The target is nitrobenzene nitroreductase from Pseudomonadota.

Target sequence: MPTSPFIDDLIRDRRAKRGFLDQPVSIEMVKDILSAAKYAPSSSNTQPWRCYVITGEARERITTAAVEAYRAAPEGLPPEYPFFPQPLHEPYATRFNSFRGQLGDALGIPRSDITLRRRDVERQFRFFDAPVGLIFTMDRRLEWASFICYGCFLQNIMLAAKGRGLDTCTQVFWSMQHPVLRTELNLPDDQMVVAGMSLGWADNSLPENQMSISKMELEEFTTFVHE

Starting minibinder sequence: GEISIEKYLEYYLQIMGQAANSPEQKRIIEKMEKLLKRVRKNGLNKDPKVRKEMRKLFDEFKKAYNKSSGGGYSFDLFIADPFLSQTI

All structures and binding outcomes here are computed predictions, and none has been measured in an experiment.

## Design 1

Problem: Does the binder mutation Q86->L weaken or strengthen association with the target?

Solution: It is predicted to weaken it greatly. In the binder's tail loop, Q86 lies against target F83 and F173 and forms a backbone hydrogen bond with target V172. The variant has no reliable pose. Branched leucine may fit this aromatic pocket poorly, but there are no contacts to confirm that.

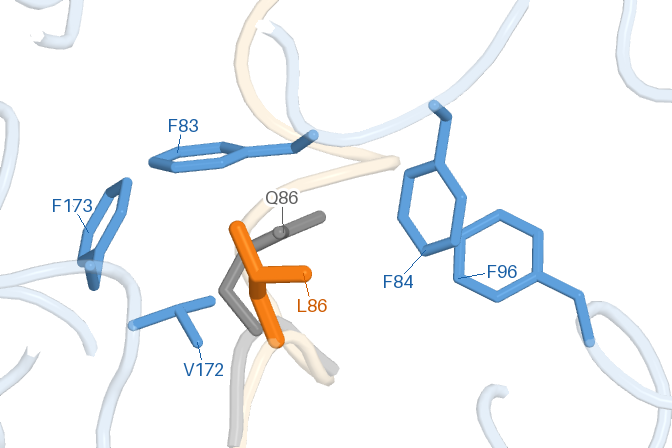
Q86->L near target F83, V172 and F173, with the old side chain gray, the new one orange and target residues blue. In every panel, a dashed line is a polar contact in that particular model; only those that persist from model to model count as bonds in the text.

## Design 2

Problem: How do Y11->M, Q18->S, I79->K and F83->I together change binding?

Solution: They severely erode predicted binding. On the binder's first helix, Y11 covers the target loop from E75 to P79, and Q18 meets target Q86. On its fourth helix, I79 touches target E75, while F83 nestles among target V121, F173 and M176. No dependable pose remains. Losing both aromatic rings may be costly, though no single mutation can be blamed.

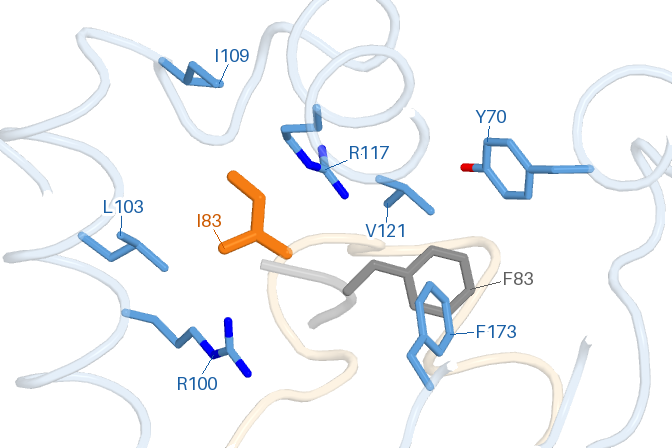
F83->I near target Y70, V121 and F173.

## Design 3

Problem: Suppose I introduce Q14->N, I15->L, G72->N and I88->V. What happens to binding?

Solution: Predicted binding falls sharply. Binder Q14, in the first helix, rests on target Q86, and the terminal I88 lies against target T170 and V172, pairing its backbone with T170. Binder I15 only grazes the target, and G72 has no lasting contact. The variant cannot be placed with confidence, so the cause is unresolved.

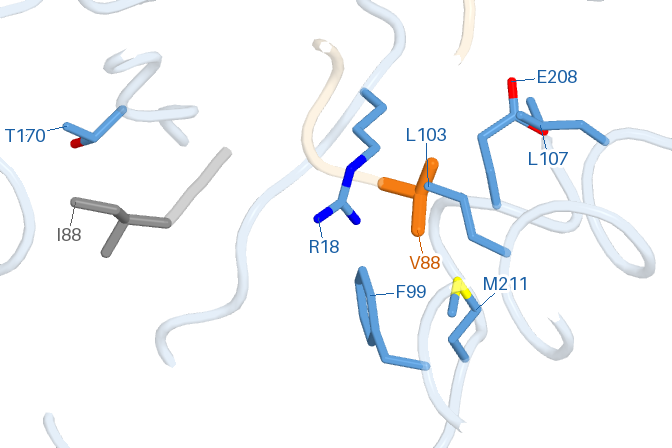
I88->V near target R18, F99 and T170, with the variant laid onto the parent's pose.

## Design 4

Problem: Would you expect D81->W to destabilise the complex?

Solution: Yes, it is predicted to be less stable. Binder D81, in the fourth helix, forms salt bridges with target R100, R111 and R117. Tryptophan still leans on R100 and hydrogen-bonds to it through the backbone, but has no charge to offer. Nearby, binder F83 loses its contacts with target V121 and Q124. Despite a few gains elsewhere, this arginine cluster seems to prefer an acid to a bulky ring.

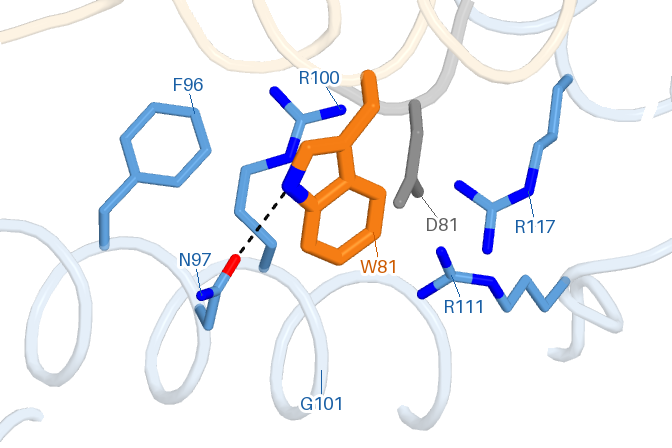
D81->W near target R100, R111 and R117.

## Design 5

Problem: Does F83->L weaken or strengthen the association?

Solution: It weakens the predicted association. Binder F83 sits against target E75, V121, F173 and M176, and with leucine the pose becomes uncertain. Leucine is hydrophobic too, so the pocket probably depends on the size and flat shape of the phenyl ring.

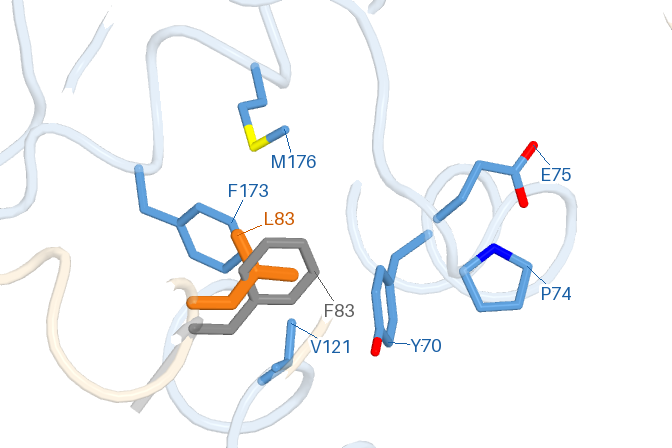
F83->L near target E75, V121, F173 and M176.

## Design 6

Problem: Briefly, what do Y11->D, P82->M, S85->T and Q86->K do to binding?

Solution: They erode it heavily in the prediction, leaving no trustworthy pose. Binder P82 and S85, in the fourth helix, touch target F96, and S85 also reaches F99. The other mutations put charges on largely nonpolar surfaces: aspartate by target L77 and P78, and lysine by target F173. Those charges are plausible culprits, but their effects are not separated.

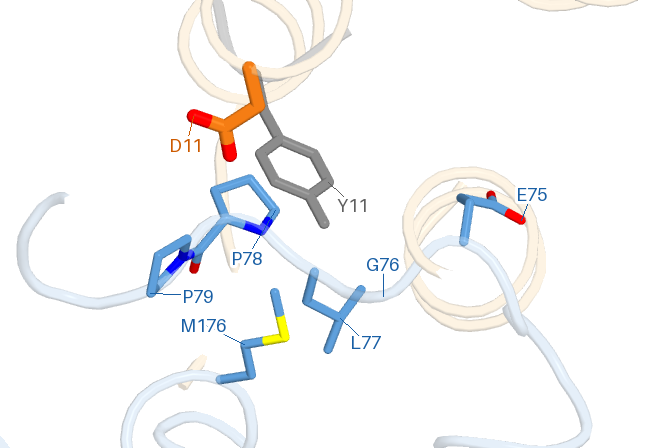
Y11->D beside the target loop from E75 to P79, with the variant laid onto the parent's pose.

## Design 7

Problem: If I introduce Y12->F, what happens to binding?

Solution: Binding is predicted to drop steeply. Binder Y12, in the first helix, hydrogen-bonds to target E75. Phenylalanine lacks only the hydroxyl, yet the variant finds no reliable pose. That bond may help position the starting design against the target loop.

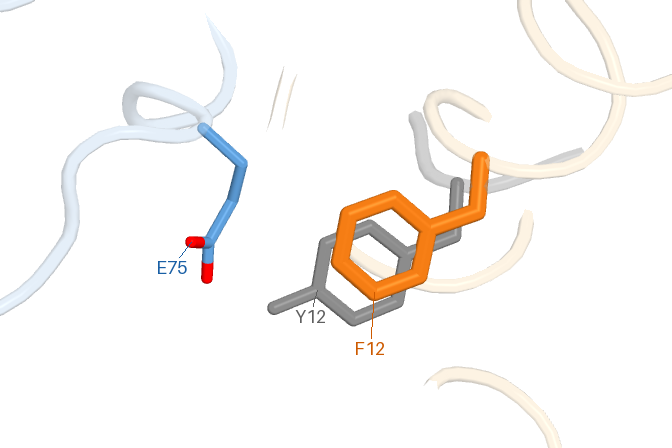
Y12->F near target E75, with the variant laid onto the parent's pose.

## Design 8

Problem: Would you expect Y73->F, A80->Q, Q86->S and I88->F to destabilise the complex?

Solution: Yes, the model predicts a much less stable complex. Binder Y73 and A80 only brush the target, whereas Q86 and I88 hold the tail against target T170, V172 and F173. Shrinking one tail residue and enlarging the other may spoil that fit, although the pose is too uncertain to tell.

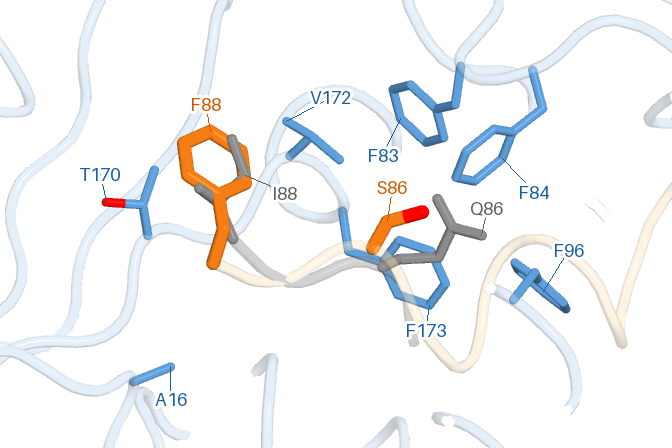
Q86->S and I88->F near target T170, V172 and F173.

## Design 9

Problem: Does P82->L weaken or strengthen the association?

Solution: It is predicted to strengthen it. Binder P82 touches target F96, and leucine reaches both F96 and F84. Binder A80 and D81 also settle against target R117, and binder K7 against target P78. Leucine probably fills the aromatic patch better, and removing proline may relax the fourth helix. This design becomes the parent sequence.

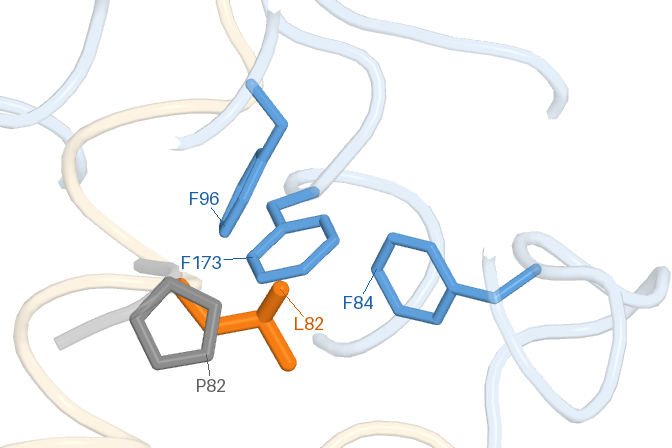
P82->L near target F84, F96 and F173.

## Design 10

Problem: In short, how does L77->N change binding?

Solution: It boosts predicted binding. Binder L77, in the fourth helix, rests on target S112 and I114. Asparagine stays against I114 and adds hydrogen bonds to its backbone and to target R117. Binder G70 and Y73 also gain hydrogen bonds, to target R111 and R100 respectively. A small amide seems well suited to this polar edge. The parent sequence now carries P82->L and L77->N.

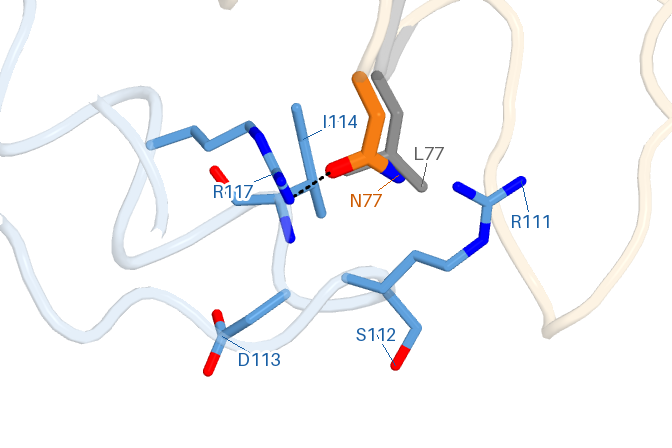
L77->N near target S112, I114 and R117.

## Design 11

Problem: Suppose I introduce Q86->M. What happens to binding?

Solution: Predicted binding stays about the same. Binder Q86 now lies against target F84 and F173. Methionine keeps both and packs against target V172, but the backbone hydrogen bond to V172 disappears, so gain and loss may cancel. Its unbranched shape could explain why it is tolerated when leucine was not, though leucine was tried in a different parent. The parent sequence is unchanged.

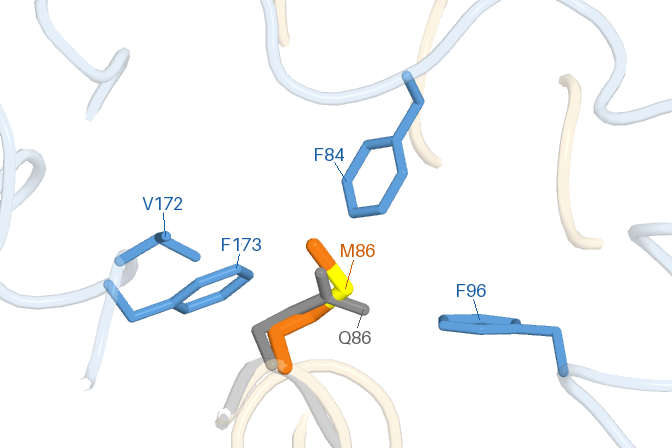
Q86->M near target F84, V172 and F173.

## Design 12

Problem: Would you expect G72->S, Y73->V, F78->A and I88->V to destabilise the complex?

Solution: Yes, the predicted loss of stability is large. Binder position 72 skims target S112 either way, but V73 loses the tyrosine's hydrogen bond to target R100. Binder A78 gives up the ring's contacts with target F96 and R100, and V88 slips away from target T170. Trimming these side chains probably loosens several parts of the interface, in unknown proportions.

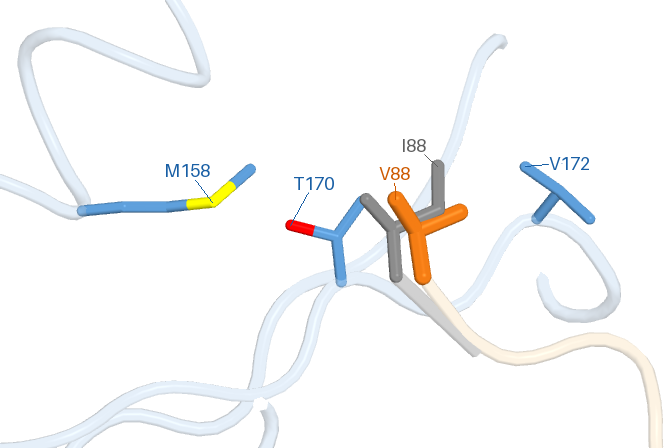
I88->V near target M158, T170 and V172.

## Design 13

Problem: Does Y73->F weaken or strengthen the association?

Solution: It weakens it in the model. In the loop before the binder's fourth helix, the ring still lies on target R111, but its hydrogen bond to target R100 is gone. Binder G70 and N77 lose their hydrogen bonds to the target as well, which suggests that the hydroxyl steadies a wider polar network.

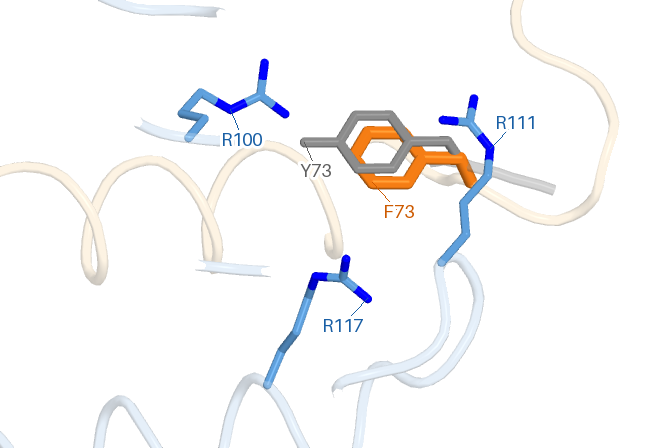
Y73->F near target R100, R111 and R117.

## Design 14

Problem: Briefly, how do E33->L, R55->K, D81->F and L84->F change binding?

Solution: They greatly erode predicted binding. The binder's second helix loses the hydrogen bond from E33 to target Q86, and its third loses the salt bridge from R55 to target E75. Binder F81 cannot keep the salt bridge to target R117. Binder F84 finds new hydrophobic partners in target L103, L107 and I109, but the lost polar pairings apparently outweigh them. The individual effects are unknown.

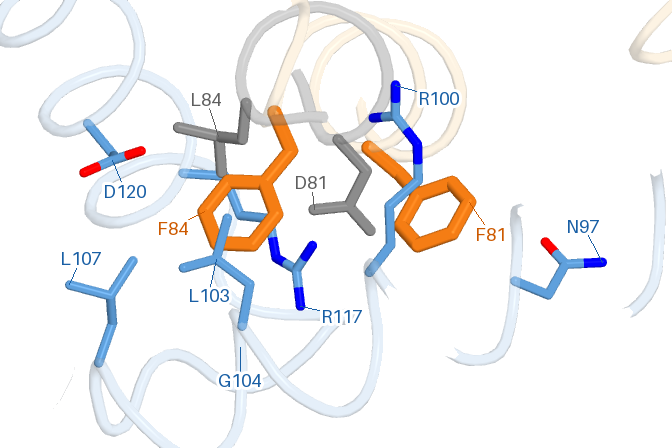
L84->F and D81->F near target R100, L103, L107 and R117.

## Design 15

Problem: If I introduce K7->R, F78->L, I79->T and F83->Y, what happens to binding?

Solution: Predicted binding decreases sharply. Binder R7 swaps contact with target P78 for a hydrogen bond to the backbone of P79. Binder L78 no longer holds target F96 and R100, and T79 only grazes target E75. Binder Y83 keeps just target M176 from the pocket that phenylalanine filled. Its hydroxyl may not fit there, though the other mutations could share the blame.

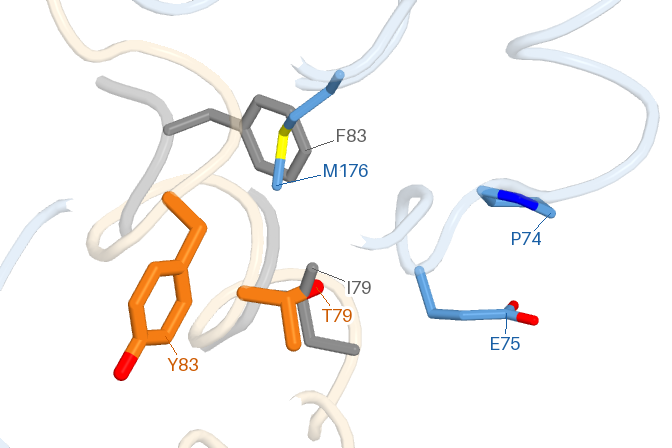
F83->Y and I79->T near target P74, E75 and M176, with the old binder laid onto the new pose.

## Design 16

Problem: Would you expect Q14->M, Q18->L, G71->N and Q86->M to destabilise the complex?

Solution: No, the complex is predicted to be more stable. Binder M14 trades hydrogen bonds to the backbone of target F83 and F84 for packing against those residues. Binder L18 keeps target F84 and L88 and adds F96, while M86 meets target F83, F84, V172 and F173. In the binder's loop, N71 settles on target R111. Nonpolar side chains plausibly suit the phenylalanine patch. Q86->M was neutral alone, so the gain probably needs at least one of the others. All four are kept.

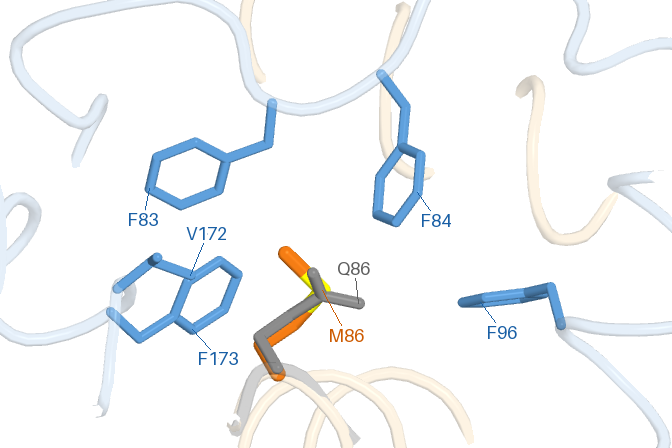
Q86->M near target F83, F84, V172 and F173.

## What the target wants

Design 16 is the best overall, carrying Q14->M, Q18->L, G71->N, L77->N, P82->L and Q86->M. It has a confidently modelled interface and is predicted to bind far better than the starting design.

Final sequence: GEISIEKYLEYYLMIMGLAANSPEQKRIIEKMEKLLKRVRKNGLNKDPKVRKEMRKLFDEFKKAYNKSSGNGYSFDNFIADLFLSMTI

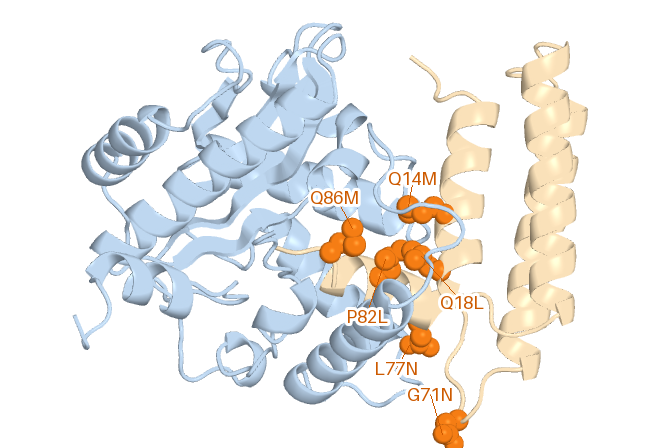
The whole final complex, with the target pale blue, the binder pale orange and side chains that differ from the start as orange spheres.

The predictions favor nonpolar side chains against target F83, F84, F96 and F173: leucine at binder position 82 and, as part of a group, M14, L18 and M86. They favor phenylalanine at binder position 83, in the pocket of target V121, F173 and M176. Binder Y11, F78 and I88 also appear worth keeping, although they were only changed alongside other residues.

Around target R100, R111 and R117, the predictions favor polar partners: the hydroxyl of binder Y73, the amide of N77 and the acid of D81. Target E75 pairs with binder R55 and K62. The hydroxyl of binder Y12 matters in the starting design, even though it is not among the final contacts.

The changes to avoid, by these predictions, are removing either of those hydroxyls, putting a bulky ring at binder position 81, shrinking binder F83 and placing leucine at binder position 86.